# Antibody side chains at the surface of glutaredoxin-2

A lone tryptophan lies near the N-terminus of the target, vertebrate mitochondrial glutaredoxin-2, at a site built from loops, a charged helix and neighbouring strands. The binder was an antibody Fv. All structures and binding effects described here came from computation, and none was measured.

Target: MGNALWTRPPDTAEGEYVRDTVASNCVVIFSKTACPYCTMAKRAFDEIGARYLAVELDRRADGRALQQALALATGARTVPQVFVNGRCIGGGTETQRLSQQGRLAALVAKCRLPDAGTANAEAAGAER

Starting Fv: VH: EVKLQQSGAELARPGTSVKLSCKASGYTFTGDSIQWIKQRPGQGLEWIGAVSLDTGYSRFSQKFKGKATLTADKSSSTAYMQLSSLSSEDSAVYFCARLLWSIEFFLDLGMDYWGQGTSVTVSA VL: DIVMTQSQKFMSTSIGDRVSITCKASQNIGNRLAWYQQKPGQSPKLLIYSADTRHTGVPDRFIGSESGTDFTLTISNMQSEDLADYFCQQLLTSLLAFGAGTKLELK

A model of the two together, with the target as the first chain:
């Protein structure tokens, strides 16, 4: 999906969190823990050895408000919503397709964003 | 054509309040916020905070919490900043500005349109 | 909070010179940095965004670059109209912060 449909996250506390999180990390997955498509997206990054920040909306008190902020910005109401280098690349199926095409690693390699450090890897526990 | 028109100069006494305005025109406005910046004479730029013209949500740098109040009127596309408990340290030019948004990279790039500035002078 | 440091408050230069203004971020901000020019009595003008991309209408002599947390604005052939204050700004987080500024003066 092209960028022409996307807008700036709404200027709310939740929108600011989305904006700051996407701006500060090379790979961000807005996710829910029991979602198969969210697992699909995570595995695609695991396979290329890429670090990611998973924001588990179902583990947050503000999760519904964050999902609404994402929907206003991207037009998508579902999870996962995956961002690489500030760009929304879609959900689990789109991420998997890019990985199968060998293009996902190329997108990650172009990141100029600050390294999220090991926070995501530690939070995920088994990102190896 | 994007234009940010600010209200006129203010002369105020210590301990009082002033309310500044910034009217946005010349573009379809959705989700944009108005940034506020302070510049004392001969000094640099200090970001004060931002307010959404759409929702009224505001955020502030820590230094200006309690000093500045930001509001918006969506129907007139006007943002307001009220400065309270004025002192000589509040004497400055205050700018409003708009952030340039990159739809391609989902990022703010910089402040591409600035109001002309409003001078506030606080004197006993 | 991210602090942007411009250690040189004043720089003396001559017409035709190459001059470099530096800005240091207190943490890695990637390329989320803008440069502004401000002439006396005027509003700031956006020069460079994304650390190295010239805004529309900015002359080619203005060159932005980065190395880690160090950012540089270079003017390759200084002109009289380039005598101004220059500010950097971080845009990694929504709590935007400016550097203190560098004033270019004629020798």
């Amino acid at each position: 999906m092209g960028n022409a449909l996307w807008t700036r996250p709404p200027d709310t506390a939740e929108g600011e969190y989305v904006r700051d999180t996407v701006a500060s990390n090379c790979v961000v997955i807005f996710s829910k823990t029991a979602c198969p498509y969210c697992t699909m997206a995570k595995r695609a990054f695991d396979e290329i050895g890429a670090r990611y920040l998973a924001v588990e909306l179902d583990r947050r008190a503000d999760g519904r408000a964050l999902q609404q902020a994402l929907a206003l910005a991207t037009g998508a109401r579902t999870v996962p919503q995956v961002f690489v280098n500030g760009r929304c690349i879609g959900g689990g199926t789109e991420t998997q397709r890019l990985s199968q095409q060998g293009r996902l690693a190329a997108l990650v390699a172009k990141c100029r964003l600050p390294d999220a450090g090991t926070a995501n890897a530690e939070a995920a526990g088994a990102e190896r | 054509e994007v234009k940010l028109q600010q209200s006129g100069a203010e002369l105020a006494r210590p301990g009082t309040s002033v309310k500044l305005s910034c009217k946005a025109s010349g573009y379809t406005f959705t989700g944009d916020s108005i940034q506020w910046i302070k510049q004392r004479p001969g000094q640099g730029l200090e970001w004060i905070g931002a307010v959404s013209l759409d929702t009224g949500y505001s955020r502030f740098s820590q230094k200006f919490k309690g000093k500045a109040t930001l509001t918006a009127d969506k129907s007139s596309s006007t943002a307001y900043m009220q400065l309270s408990s004025l002192s000589s340290e509040d004497s400055a030019v205050y700018f409003c500005a708009r952030l340039l948004w990159s739809i391609e990279f989902f990022l703010d790039l910089g402040m591409d349109y600035w109001g002309q500035g409003t001078s506030v002078t606080v004197s006993a | 909070d991210i602090v942007m440091t411009q250690s040189q408050k004043f720089m003396s230069t001559s017409i035709g010179d190459r001059v470099s203004i530096t800005c240091k971020a207190s943490q890695n901000i990637g390329n989320r940095l803008a440069w502004y020019q401000q002439k006396p009595g005027q509003s700031p003008k956006l020069l460079i965004y994304s650390a190295d991309t010239r805004h529309t209408g900015v002359p080619d002599r203005f060159i932005g670059s980065e190395s880690g947390t160090d950012f540089t604005l270079t003017i390759s052939n200084m002109q009289s109209e380039d005598l101004a204050d220059y500010f950097c700004q971080q845009l990694l987080t929504s709590l935007l912060a400016f550097g203190a500024g560098t004033k270019l003066e004629l020798k």

Numbering runs sequentially along each chain. Binder residues are marked VH or VL, and unmarked ones belong to the target. Each trial made one swap in the template, meaning the best design up to that point, and was compared with it.

## CDR-L1 and the target's C-terminal loop

The first trial, VL p.Arg32Trp, replaced an arginine that rested against Leu113. It ranked far worse than the template, and the complex could not be modelled reliably. A rigid indole may fit poorly where a flexible, charged chain lay, though there were no trustworthy contacts to confirm this.

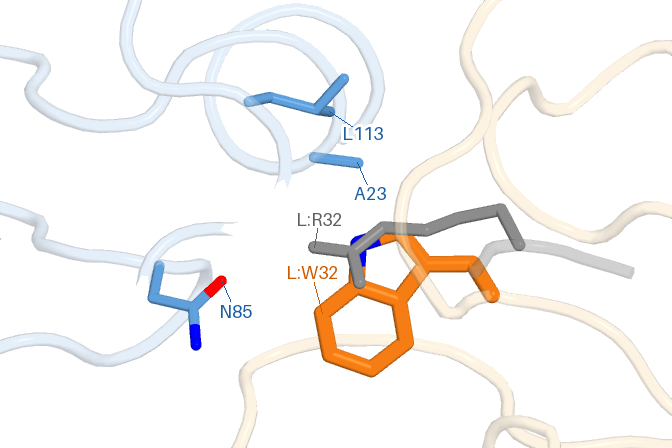
VL p.Arg32Trp near target Ala23, Asn85 and Leu113, with the old side chain gray, the new one orange and the target's residues blue. Only one of the repeated predictions is pictured each time, with dashes for its possible hydrogen bonds; the discussion ignores those that don't recur across predictions.

## CDR-H3 along the N-terminal segment and strands

VH p.Glu104Thr changed a residue whose backbone hydrogen-bonded to Asn3. The design scored level with the template and was not kept. Threonine only grazed Ala4, Trp6 and Arg87, while VH Ile103 picked up Leu5 and a backbone hydrogen bond with Trp6. These gains may have offset the losses, which included the salt bridge from VH Arg59 to Asp11.

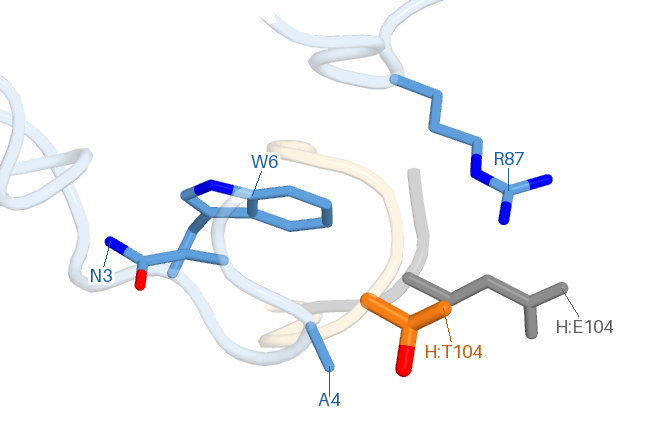
VH p.Glu104Thr with target Asn3, Ala4, Trp6 and Arg87.

Next door, VH p.Ile103Thr put a polar side chain in place of one that leaned on Asn3. The ranking hardly moved, so the template stayed. Threonine found no lasting contact and VH Glu104 lost its bond to Asn3, but VH Phe106 gained a backbone hydrogen bond with Gly86. The hold on Asn3 appeared dispensable.

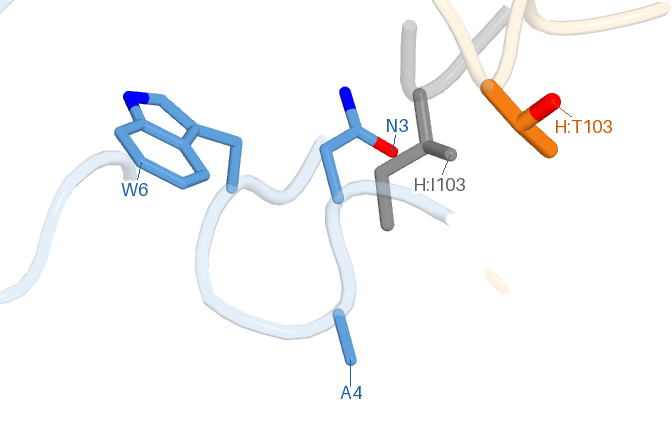
VH p.Ile103Thr with target Asn3, Ala4 and Trp6.

VH p.Trp101Tyr altered the ring lying along Thr7, Arg8 and Pro9. This swap was predicted to improve binding and entered the template. Tyrosine covered the same residues, so the benefit probably came from the loop resettling around a smaller ring. VH Phe105 reached Arg87, VH Phe106 traded Pro9 for Cys88, and VL Arg32 hydrogen-bonded to the Ala23 backbone. The Asn3 bond and the VH Arg59 bridge to Asp11 disappeared.

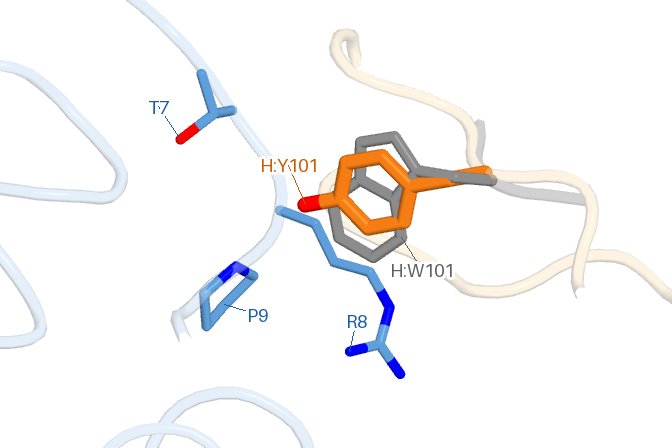
VH p.Trp101Tyr with target Thr7, Arg8 and Pro9.

In this template VH Glu104 lay against Arg87 and formed a salt bridge with it. VH p.Glu104Asp, which kept the charge on a shorter chain, ranked lower. Aspartate scarcely reached Arg87, and VH Tyr101 lost Pro9. A carboxylate here probably needs glutamate's length to find its partner. Threonine had been tolerated, but in a template without that bridge.

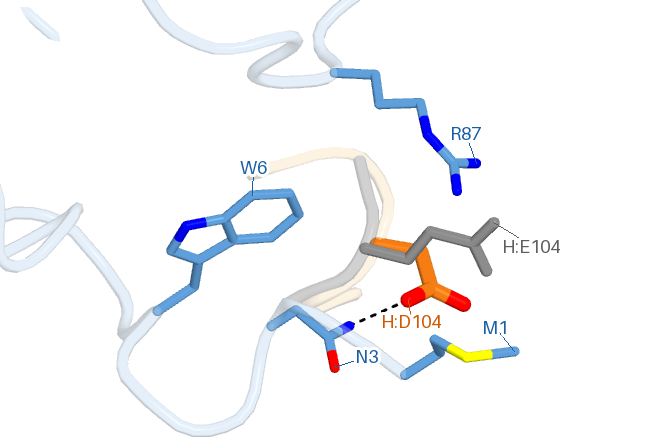
VH p.Glu104Asp with target Trp6, Arg87 and the N-terminal Met1 and Asn3.

VH p.Phe106Leu exchanged a ring nestled among Trp6, Ala73, Thr74, Phe83 and Cys88 for a branched aliphatic chain. It scored far below the template, and no dependable binding arrangement emerged. Leucine is also hydrophobic, so reach or shape was the likelier problem in this largely nonpolar pocket.

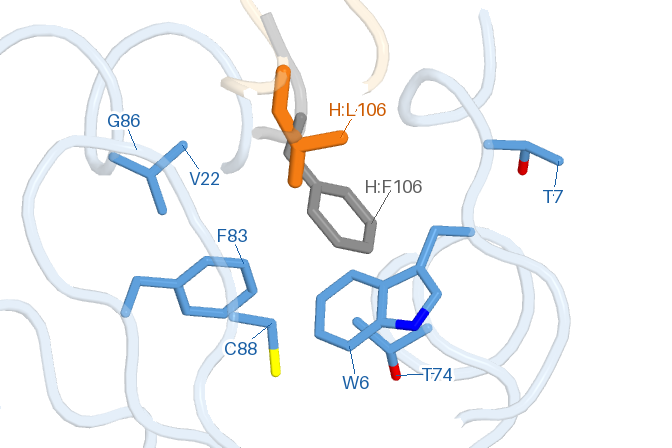
VH p.Phe106Leu with target Trp6, Thr74, Phe83 and Cys88.

## CDR-L3 at the end of the helix

VL p.Leu92Ile moved the branch point of a residue that touched Ser24 and hydrogen-bonded to Arg19 through its backbone. The design ranked far better and became the template, carrying VH Tyr101 with it. Isoleucine gave up the Arg19 bond and settled against Ala23, Ser24 and Pro114, apparently bridging the helix and the C-terminal loop.

Nearby, VL Asn31 gained contact and a backbone hydrogen bond with Arg112, and VH Leu107 reached Gly86. That closer fit seemingly outweighed VH Tyr101 losing Thr7 and VL Arg32 losing its bond to Ala23.

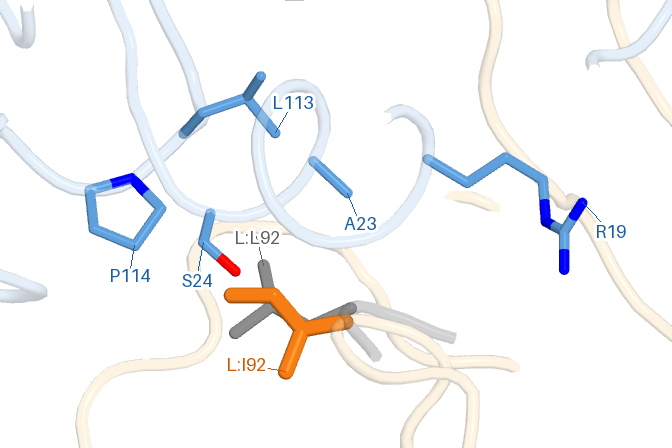
VL p.Leu92Ile with target Arg19, Ala23, Ser24 and Pro114.

## CDR-H2 and the acidic patch

VH p.Tyr57Arg replaced a ring that spanned Asp11, Thr12 and Ala13 and hydrogen-bonded to Glu16. Predicted binding was essentially unchanged, and tyrosine was retained. Arginine kept Thr12 and formed a salt bridge with Glu16, which plausibly compensated for covering less surface.

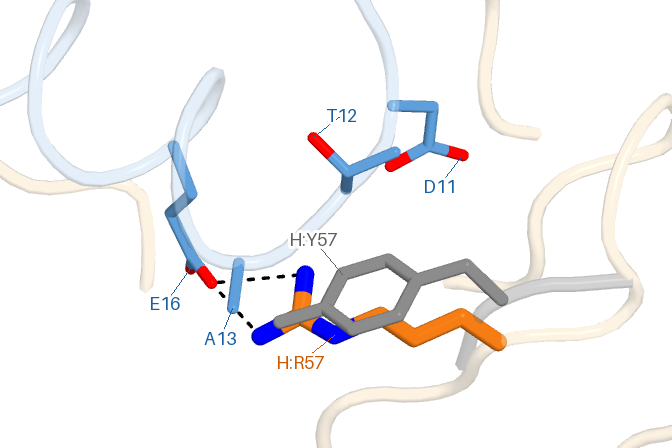
VH p.Tyr57Arg with target Asp11, Thr12, Ala13 and Glu16.

VH p.Arg59Gly removed a positive charge that now sat close to the equally positive Arg19. It ranked alongside the template and was not adopted. Glycine made no steady contact. Either the repulsion was mild, or its relief was cancelled by something the contacts did not reveal.

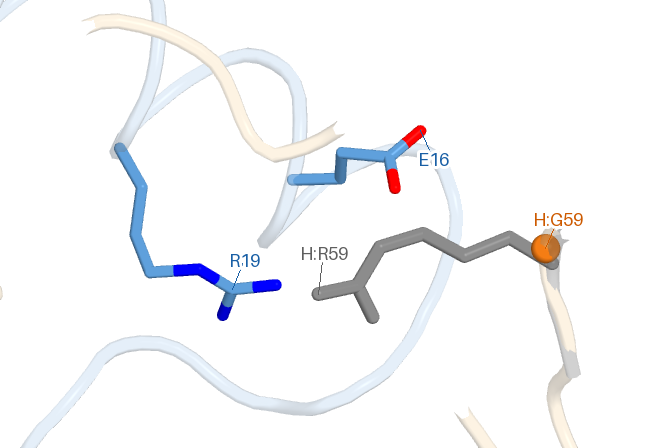
VH p.Arg59Gly with target Glu16 and Arg19.

## CDR-H3 between helix and loops

VH p.Leu107Ala trimmed a side chain that touched Ala23, Gly86 and Leu113. The swap was predicted to impair binding. Alanine held none of those partners, presumably leaving a gap. New contacts elsewhere, including a hydrogen bond from VH Ser52 to Asp11, did not make up the loss.

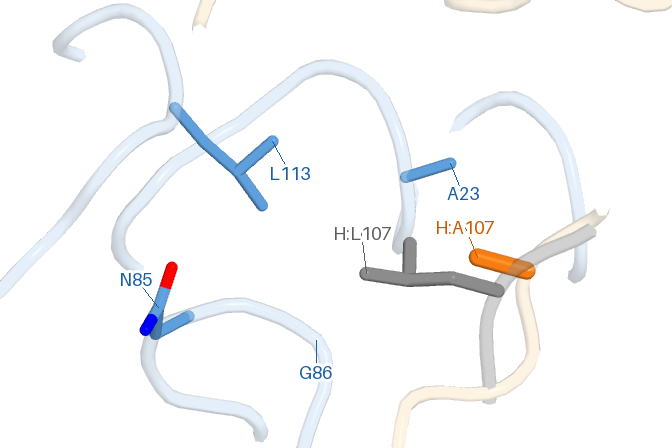
VH p.Leu107Ala with target Ala23, Gly86 and Leu113.

## The CDR-H2 and CDR-L3 edges

VH p.Tyr57Ser kept a hydroxyl but dropped the ring that covered Asp11 through Ala13 and bonded to Glu16. It ranked far lower than the template. Serine merely brushed Asp11, and both VH Ser52 and VH Thr55 lost their hold on that residue. Since arginine was tolerated, this position seemed to need a long side chain able to reach Thr12 and Glu16.

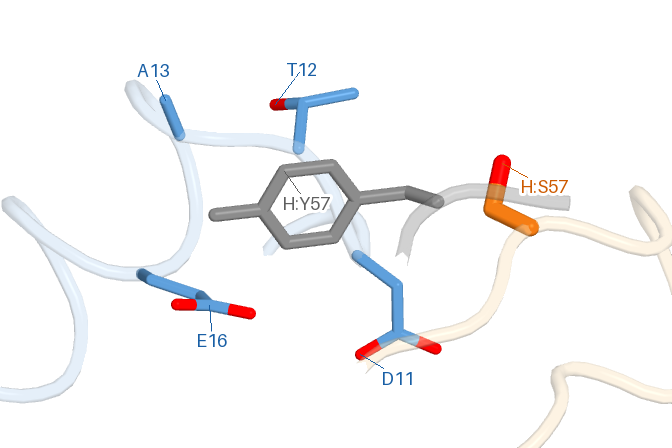
VH p.Tyr57Ser with target Asp11, Thr12, Ala13 and Glu16.

VL p.Ile92Glu introduced a charge where isoleucine met Ala23, Ser24 and Pro114. The result scored far below the template, with the antibody's placement too uncertain to interpret. A carboxylate would probably pay to shed its water there, and none of those residues offers a positive charge in return.

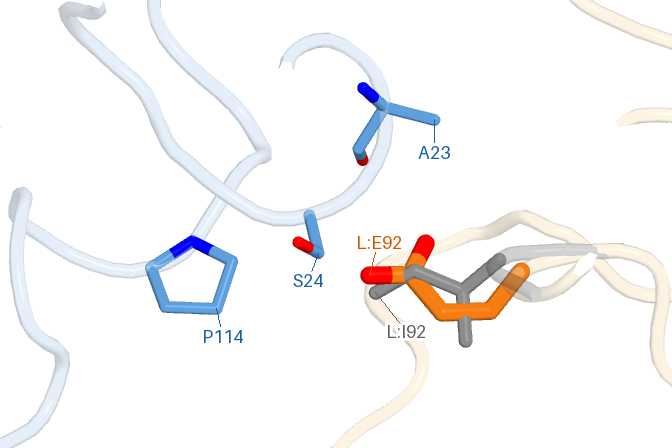
VL p.Ile92Glu with target Ala23, Ser24 and Pro114.

## The hydrophobic pair in CDR-H3

VH p.Leu107Gly deleted the whole side chain lying between Ala23, Gly86 and Leu113. It ranked far worse, a larger drop than with alanine. Glycine likewise had no persistent contact, and the gains elsewhere were the same. Added backbone flexibility may have compounded the empty space.

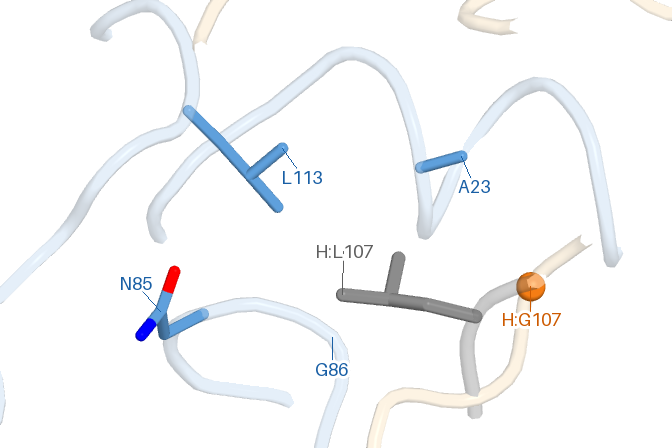
VH p.Leu107Gly with target Ala23, Gly86 and Leu113.

VH p.Phe106Met offered an unbranched chain to the pocket of Trp6, Ala73, Thr74, Phe83 and Cys88. It scored about even with the template, which kept phenylalanine. Methionine retained Ala73 and Phe83 and made a backbone hydrogen bond with Gly86, while VH Tyr101 regained Thr7 and hydrogen-bonded to its backbone. Aromaticity thus looked optional, and methionine's length and flexibility may have allowed a fit that leucine could not make.

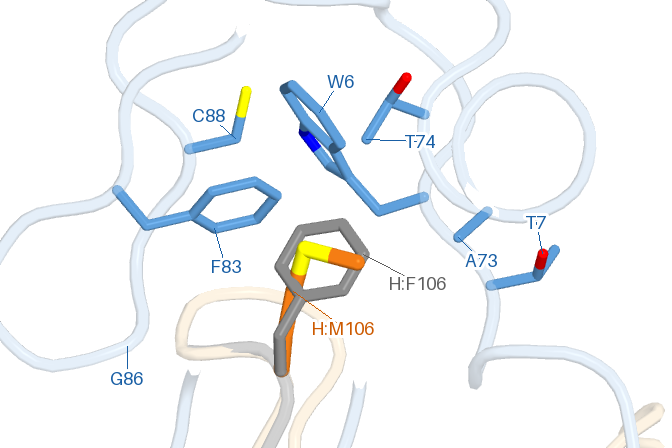
VH p.Phe106Met with target Trp6, Ala73, Phe83 and Gly86.

VH p.Leu107Ile preserved the size of the residue contacting Ala23, Gly86 and Leu113 but changed its shape. This was predicted to impair binding severely. Isoleucine reached only Ala23, VL Ile92 lost that same residue, and VH Tyr101 lost Pro9. Branching next to the backbone probably kept the side chain from filling the space as leucine did. The same exchange had ranked far better at VL 92, so local geometry seemed decisive.

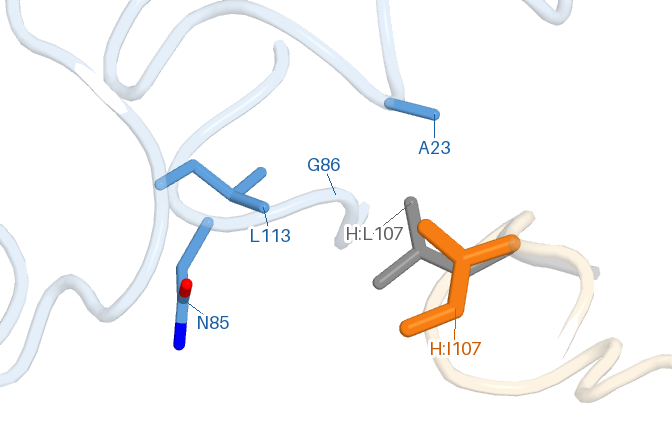
VH p.Leu107Ile with target Ala23, Gly86 and Leu113.

## The assembled interface

The best design overall combined VH p.Trp101Tyr and VL p.Leu92Ile. It ranked far above the starting Fv, and its interface was predicted with confidence.

Final Fv: VH: EVKLQQSGAELARPGTSVKLSCKASGYTFTGDSIQWIKQRPGQGLEWIGAVSLDTGYSRFSQKFKGKATLTADKSSSTAYMQLSSLSSEDSAVYFCARLLYSIEFFLDLGMDYWGQGTSVTVSA VL: DIVMTQSQKFMSTSIGDRVSITCKASQNIGNRLAWYQQKPGQSPKLLIYSADTRHTGVPDRFIGSESGTDFTLTISNMQSEDLADYFCQQLITSLLAFGAGTKLELK

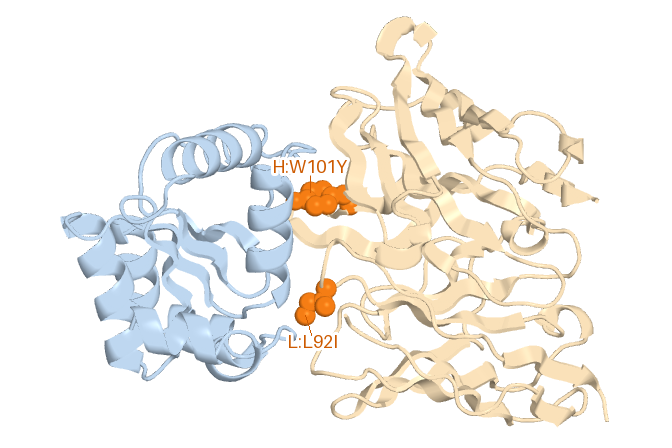
The whole final complex, with the target pale blue, the binder pale orange and the side chains that differ from the start as orange spheres.

## What this target wants

The predictions favored closely fitted hydrophobic side chains: phenylalanine or methionine at VH 106 against Ala73 and Phe83, leucine at VH 107 between Ala23, Gly86 and Leu113, and isoleucine at VL 92 against Ala23, Ser24 and Pro114. Tyrosine was preferred to tryptophan at VH 101, beside Arg8 and Pro9.

Around that core, they favored tyrosine or arginine at VH 57 to reach Glu16, glutamate over aspartate at VH 104 for Arg87, and arginine over tryptophan at VL 32. Salt bridges from VH Asp108 to Arg8 and Arg19, and from VL Asp52 and VL Glu66 to Arg112, were present in the final model but untested. VH 59 and VH 103 each tolerated the swap tried.

The predictions argued against small residues at VH 57 or VH 107, a negative charge at VL 92, leucine at VH 106 and isoleucine at VH 107. At the hydrophobic positions, even a conservative swap could change the ranking sharply.